# Reshaping a nanobody against barstar

The starting design is a 122-residue nanobody that lies across a strand and a helix of its target, barstar (barnase inhibitor) from Bacteroidales. All structures and outcomes here come from model predictions, not experiments.

Target sequence: MKTGEFYFIDNISEIESENNLYVVKLNNNYTTEEELLNEYYLLLQLPLYFGFNWDALYDCLKDFHWIKQKDIIIYHERLPQLEKNDLRIYLEILHDTVIHWRKYEEHNFNVYFNLKDYSTAQQVIG

Starting nanobody: QVQLQESGGGLVQAGGSLRLSCAASGRTERITLMGWFRQAPGKEREFVAAVIVDDGITYNADSVKGRFTISRDNAKNTVSLQMNSLKPEDTAVYYCAAVVVDYRTGIYEIYWGQGTQVTVSS

Structure prediction before any mutation:
């Protein structure tokens, strides 16, 4: 299922591609920006200069020069339980990143959420 | 499918040293990175140090540069954190982390240890 620029699925195993995949699996119920960014830092092997803020995340997600795989996927087992303003900013970053990579051939970038979070995500995207 | 066990925490005076260890078990051949985070009372968990398994490149947070050294021990599946010149501000629960990949699916996932307490007295 797709709504806006995001996919909603029941299980990570539904993700399939003919290309080499780099799938970031975000498992935890994050309550803060820093908790989520710590996971991104390790899972995407972000550069040493990563600044642990939303702007730094957005800059890194538009780059990916250190990742060899064609397809890059962010999968959320559950929607992060951030404060509403932070969640909106995070989802806007992901949305803008999806659109950014449509212009470039180096990678395909897609974002997946759990179907259980469909209604909540729609309310935030609004 | 990976279990992490920290050891070596304890009480130490400021200026002292402590060495933490983290042993990984289970599907350890899939580990691509091991590292340490810490969480002080009332604060969020923060990055301390990491080592990339394949090439041995290490990363340290600015707050611990020059004082903490991450290394792999004789076994590939064990990582240590040598902590020197300890300060009361280093008081925290220290958590081991490992990033694993399933090469068949391309899925990257983090596993966490249960944590070990480090207390630095003034």
């Amino acid at each position: 299922m797709k709504t806006g620029e995001f996919y909603f699925i029941d299980n990570i195993s539904e993700i399939e591609s003919e290309n080499n995949l780099y799938v970031v699996k975000l498992n935890n119920n994050y309550t803060t920006e820093e908790e989520l960014l710590n996971e991104y830092y390790l899972l995407l092997q972000l550069p040493l200069y990563f600044g642990f803020n939303w702007d730094a995340l957005y800059d890194c997600l538009k780059d990916f020069h250190w990742i060899k795989q064609k397809d890059i996927i962010i999968y959320h087992e559950r929607l992060p339980q951030l404060e509403k303003n932070d969640l909106r900013i995070y989802l806007e970053i992901l949305h803008d990143t999806v659109i950014h990579w449509r212009k470039y051939e180096e990678h395909n970038f897609n974002v997946y959420f759990n179907l259980k979070d469909y209604s909540t995500a729609q309310q935030v995207i609004g | 499918q990976v279990q992490l066990q920290e050891s070596g925490g304890g009480l130490v005076q400021a200026g002292g040293s402590l060495r933490l260890s983290c042993a990984a078990s289970g599907r350890t051949e899939r580990i691509t990175l091991m590292g340490w985070f810490r969480q002080a009372p009332g604060k969020e968990r923060e990055f301390v140090a990491a080592v990339i398994v394949d090439d041995g490149i290490t990363y340290n947070a600015d707050s611990v540069k020059g004082r903490f050294t991450i290394s792999r021990d004789n076994a590939k599946n064990t990582v240590s954190l040598q902590m020197n010149s300890l300060k009361p501000e280093d008081t925290a629960v220290y958590y081991c982390a490992a990033v694993v990949v399933d090469y068949r699916t391309g899925i990257y996932e983090i596993y966490w240890g249960q944590g070990t307490q480090v207390t630095v007295s003034s």

Numbering is sequential along each chain, with no antibody scheme. The binder's CDR3 pairs backbone to backbone with the target's strand at Val23 and Lys25. Binder Phe37, Phe47, Val99 and Ile110 cover the helix around target Tyr41 and Leu42. Every change is to the binder, and each variant is made from and compared with the incumbent, the best design so far.

## 1. Positions 59 and 108

Y59N/Y108R: keep or toss, binding-wise? Keep; predicted binding improves, giving a new incumbent.

Binder Asn59 in CDR2 still touches target Leu48. In CDR3, Arg108 inherits the tyrosine's packing against target Tyr22 and its backbone hydrogen bonds to Val23 and Lys25. These unchanged contacts don't explain the gain, and neither change can be credited alone.

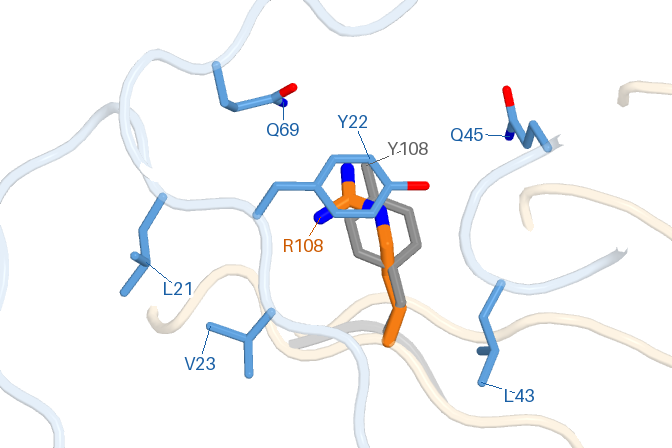
Y108R near target Tyr22 and Val23, with the old side chain gray, the new one orange and target residues blue. Dashes in these pictures mark polar contacts in a single prediction; the text goes by what most predictions agree on, which may be fewer bonds.

## 2. Positions 106 and 110

In which direction does G106V/I110P push predicted binding? Steeply downward, so the incumbent stays.

Binder Val106 touches target Leu21 but lacks the glycine's backbone bond to Val23. Pro110 keeps target Glu39 and Leu43, trading Leu42 for Asn27. Proline may distort this stretch of CDR3, though the two effects aren't separated.

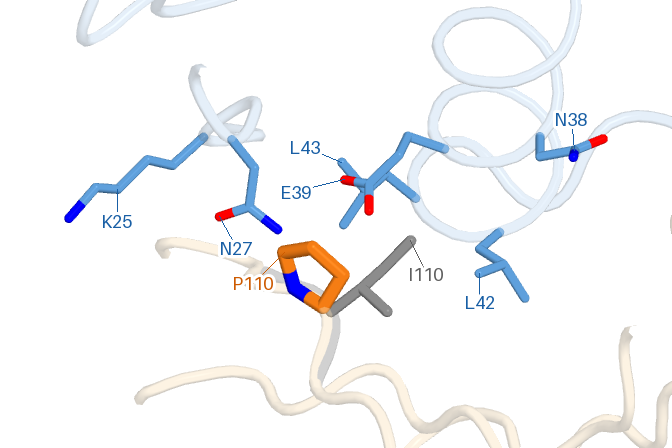
I110P near target Asn27, Glu39, Leu42 and Leu43.

## 3. Position 110

Could I110V cost the binder some of its grip? No, the modelled grip tightens, and this variant becomes the incumbent.

One carbon smaller than isoleucine, binder Val110 still meets target Glu39, Leu42 and Leu43. The partners are identical, so an easier fit against the helix is only an inference.

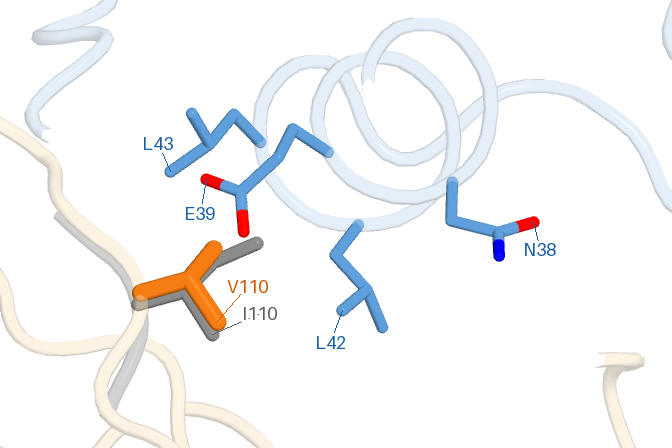
I110V beside target Glu39, Leu42 and Leu43.

## 4. Position 33

How does L33R compare with the incumbent? It probably underperforms, and is set aside.

In CDR1, binder Leu33 only grazes target Leu42, while arginine rests against Gln45 without a hydrogen bond. A long, charged side chain may be awkward here, outweighing new contacts elsewhere with target Tyr41 and Phe52.

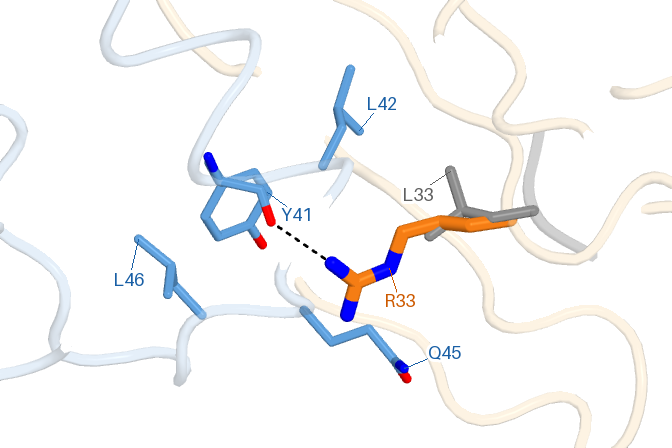
L33R near target Leu42 and Gln45.

## 5. Positions 33 and 59

L33R/N59Y: keep or toss? Toss; computed binding worsens.

Binder Arg33 again lies against target Gln45, and Tyr59 touches Leu48 just as asparagine does. Restoring the original tyrosine does not rescue the arginine.

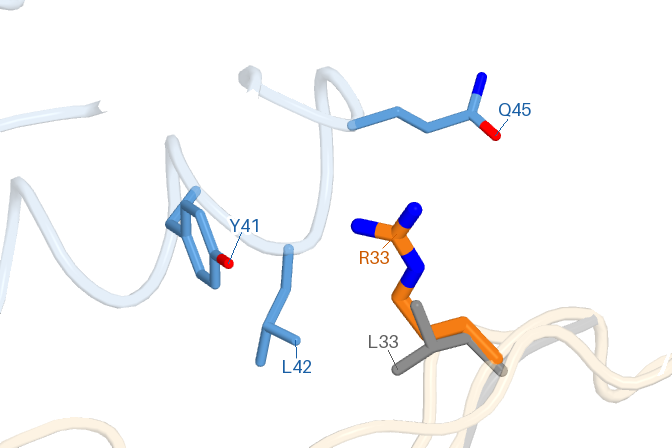
L33R with target Tyr41, Leu42 and Gln45.

## 6. Positions 33 and 106

Which way does L33N/G106L move predicted binding? Upward, and both changes enter the incumbent.

Binder Asn33 replaces a glancing contact with hydrogen bonds to target Gln45 and the backbone of Leu42, a role suited to a short amide. Leu106 gives up the glycine's backbone bond to target Val23 and leans on Asn19. Either change, or both, could supply the gain.

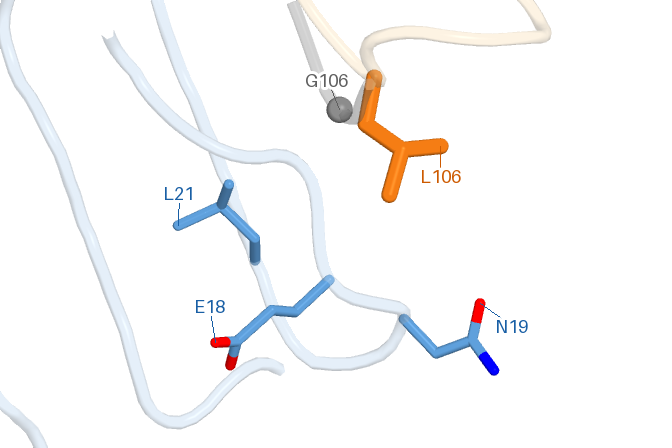
G106L near target Glu18, Asn19 and Leu21.

## 7. Positions 32 and 97

Could T32V/A97D loosen the binder's hold? Yes, the predicted loss is large, and the incumbent stands.

Binder Val32 loses the threonine's faint touch on target Gln45, and neighboring Asn33 loses its bonds to the target. In CDR3, Asp97 presses on target Leu42, which alanine only brushes. Placing a charge against that hydrophobic side chain is plausibly costly.

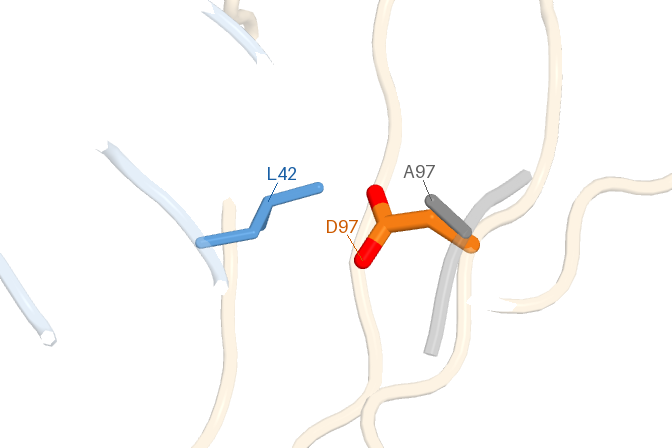
A97D beside target Leu42.

## 8. Positions 33 and 58

How does N33D/T58G measure up? It probably falls short of the incumbent and is dropped.

Binder Asp33 keeps the hydrogen bond to target Gln45 but loses the one to Leu42's backbone, perhaps because aspartate cannot donate to a carbonyl. Gly58 in CDR2 also gives up a light contact with target Leu48, so the cause is uncertain.

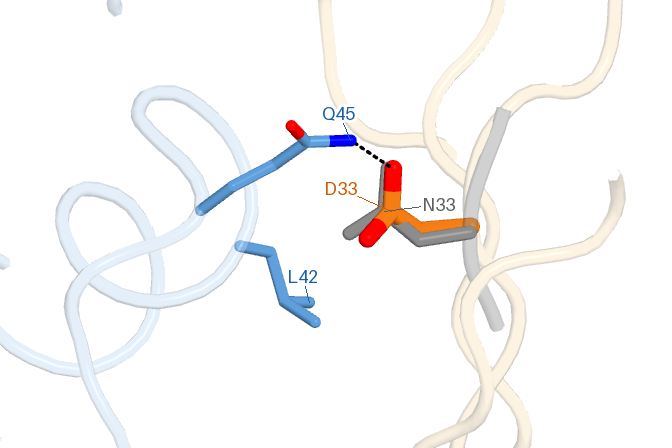
N33D near target Leu42 and Gln45.

## 9. Positions 106 and 110

L106N/V110W: worth keeping for binding? No; the prediction is far worse.

The incumbent's Leu106 touches target Asn19 and its Val110 nestles against the helix, but the variant finds no reliable binding position. Tryptophan may be too bulky for valine's place, although Asn106 could contribute.

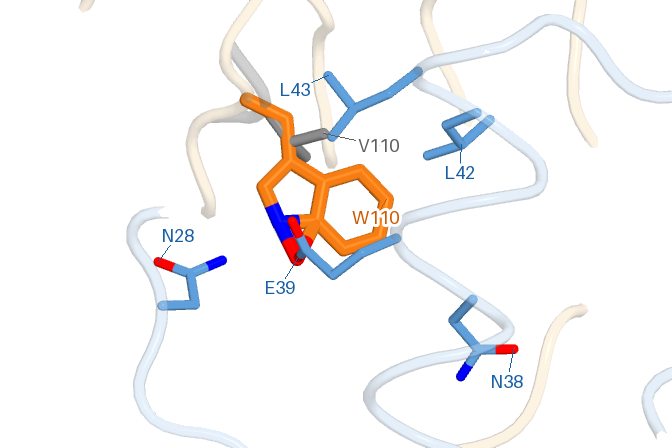
V110W with target Glu39, Leu42 and Leu43.

## 10. Positions 107 and 110

Where does I107L/V110M send computed binding? Downward, so neither change is retained.

Binder Leu107 keeps target Ile12, Val23 and Lys25 and adds Val24, while Met110 keeps valine's partners. Elsewhere, binder Asn33 loses its hydrogen bond to target Gln45. Both changes remove branching next to the backbone, which may help CDR3 stay extended.

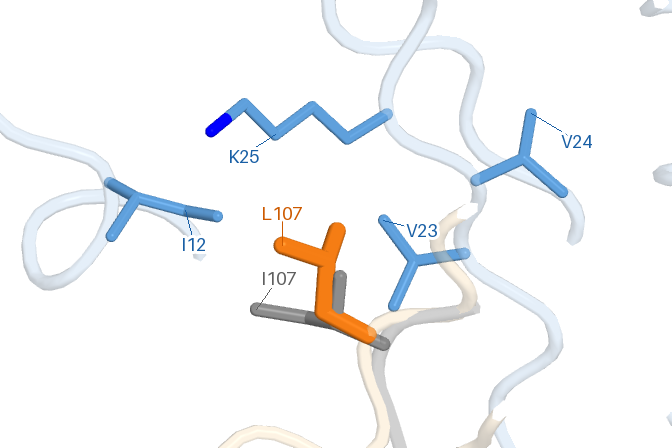
I107L against target Ile12, Val23, Val24 and Lys25.

## 11. Positions 107 and 109

Could I107P/E109L weaken the grip? Yes, severely in the model, and the variant is discarded.

In the incumbent, Ile107 packs against the target's strand and Glu109 forms a salt bridge with target Lys25. The variant cannot be placed with any certainty. Proline may disrupt the strand pairing, and leucine cannot form the bridge.

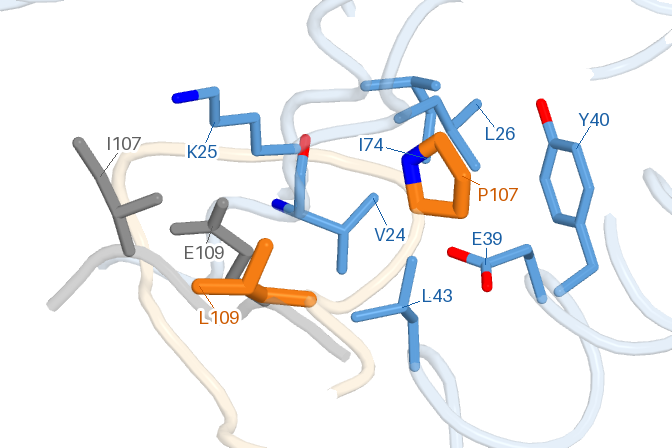
I107P/E109L laid onto the incumbent's pose, near target Val24, Lys25 and Leu43.

## 12. Position 109

How does E109M fare against the incumbent? It probably matches it, and Glu109 stays.

Binder Met109 still lies along target Lys25, without the salt bridge. The charge pair therefore seems dispensable, which points suspicion toward the proline in the previous variant.

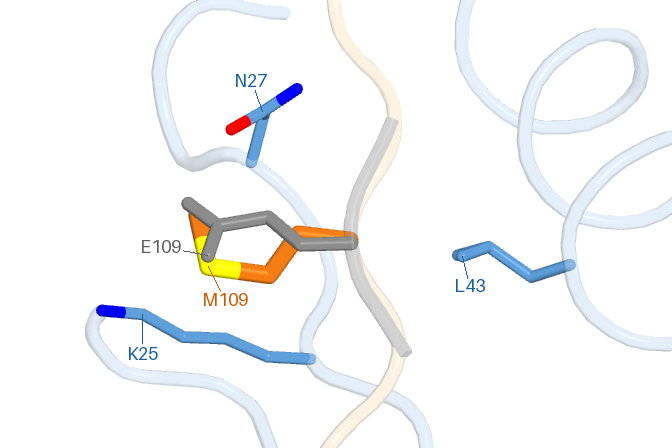
E109M beside target Lys25 and Asn27.

## 13. Position 106

L106V: keep or toss? Either; predicted binding is about the same, and the incumbent retains leucine.

Binder Val106 touches target Leu21 instead of Asn19, and binder Thr105 loses a hydrogen bond to target Ser17. With valine tolerated here, Pro110 looks the likelier problem in variant 2.

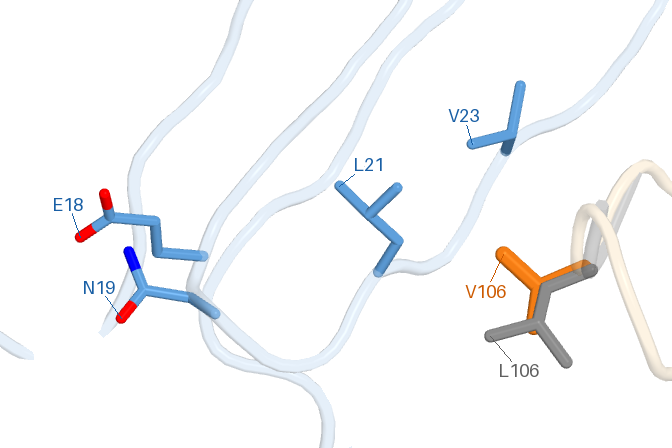
L106V near target Asn19 and Leu21.

## 14. Position 32

In which direction does T32R push modelled binding? Downward, so threonine remains.

Like threonine, binder Arg32 only skims target Gln45, but neighboring Asn33 loses its hold on that residue. Both replacements tried at position 32 coincide with this loss, suggesting that threonine helps position CDR1.

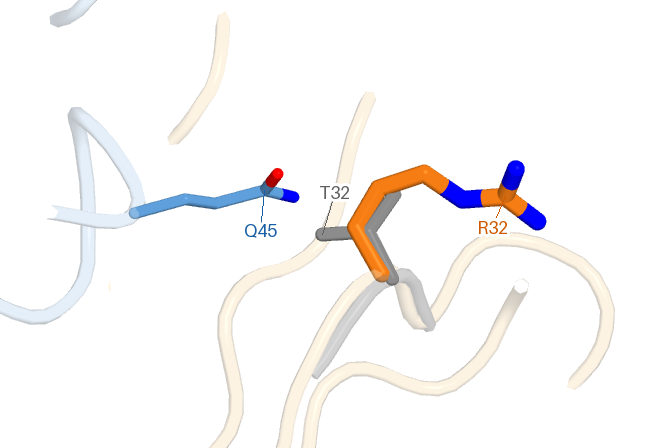
T32R near target Gln45.

## 15. Positions 107 and 108

Could I107Y/R108W cost the binder some grip? Yes, a great deal by prediction, and the incumbent holds.

Binder Tyr107 keeps isoleucine's partners. Trp108 preserves the backbone pairing and the contact with target Tyr22 but loses Val24. Farther away, binder Asn33 leaves target Gln45 and binder Ala50 leaves target Tyr41, so the two large rings may shift the whole nanobody.

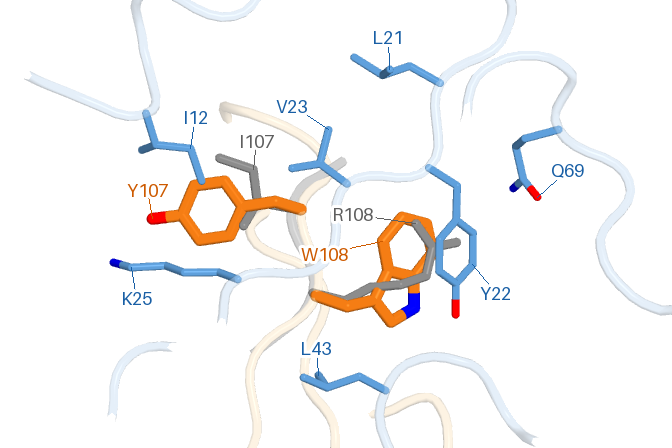
I107Y/R108W with target Ile12, Tyr22, Val23 and Lys25.

## 16. Positions 33 and 59

How does N33R/N59Y compare with the incumbent? It probably underperforms by a wide margin, and is rejected.

Binder Arg33 touches target Gln45 but makes neither of asparagine's hydrogen bonds. Tyr59 keeps target Leu48 but lacks the bond Asn59 now makes to target Tyr41. Losing polar anchors at both sites plausibly explains the drop.

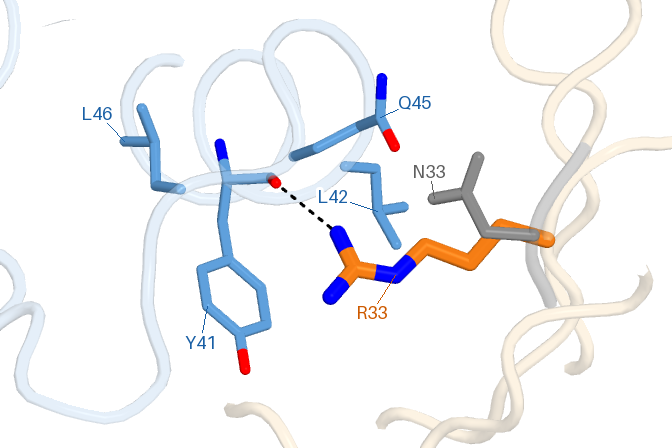
N33R near target Tyr41, Leu42 and Gln45.

## What this target wants from a binder

The best design is variant 6, which carries L33N/Y59N/G106L/Y108R/I110V and is predicted to bind far better than the start, with a confidently modelled interface.

Final nanobody: QVQLQESGGGLVQAGGSLRLSCAASGRTERITNMGWFRQAPGKEREFVAAVIVDDGITNNADSVKGRFTISRDNAKNTVSLQMNSLKPEDTAVYYCAAVVVDYRTLIREVYWGQGTQVTVSS

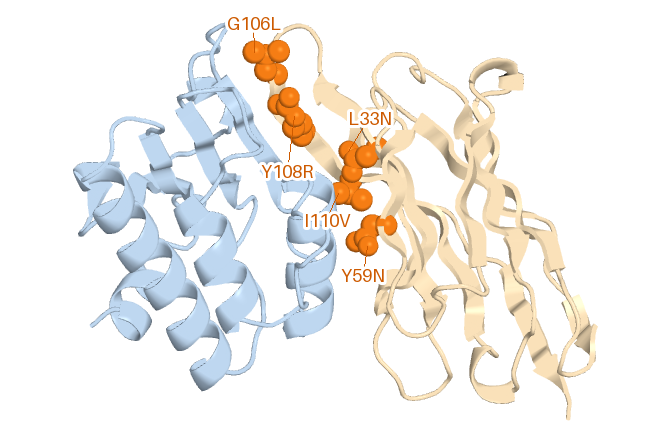
The final complex, with the target pale blue, the binder pale orange and side chains that differ from the start as orange spheres.

The predictions favor an extended CDR3, with binder Arg108 pairing its backbone with target Val23 and Lys25. Compact, branched hydrophobic residues suit it: Ile107 against the strand and Val110 against the helix. Binder Phe37, Phe47, Val99 and Trp112 cover target Tyr41 and Leu42, though none was varied.

Beside that patch, the predictions favor short amides: binder Asn33 for target Gln45 and Leu42's backbone, and Asn59 for target Tyr41, with binder Thr32 left in place. There is more freedom at binder position 106 (leucine or valine) and 109 (glutamate or methionine).

Arginine at binder position 32 or 33 is disfavored. Judging only from paired changes, also avoid proline or large rings at 107 and 110, and aspartate at 33 or 97.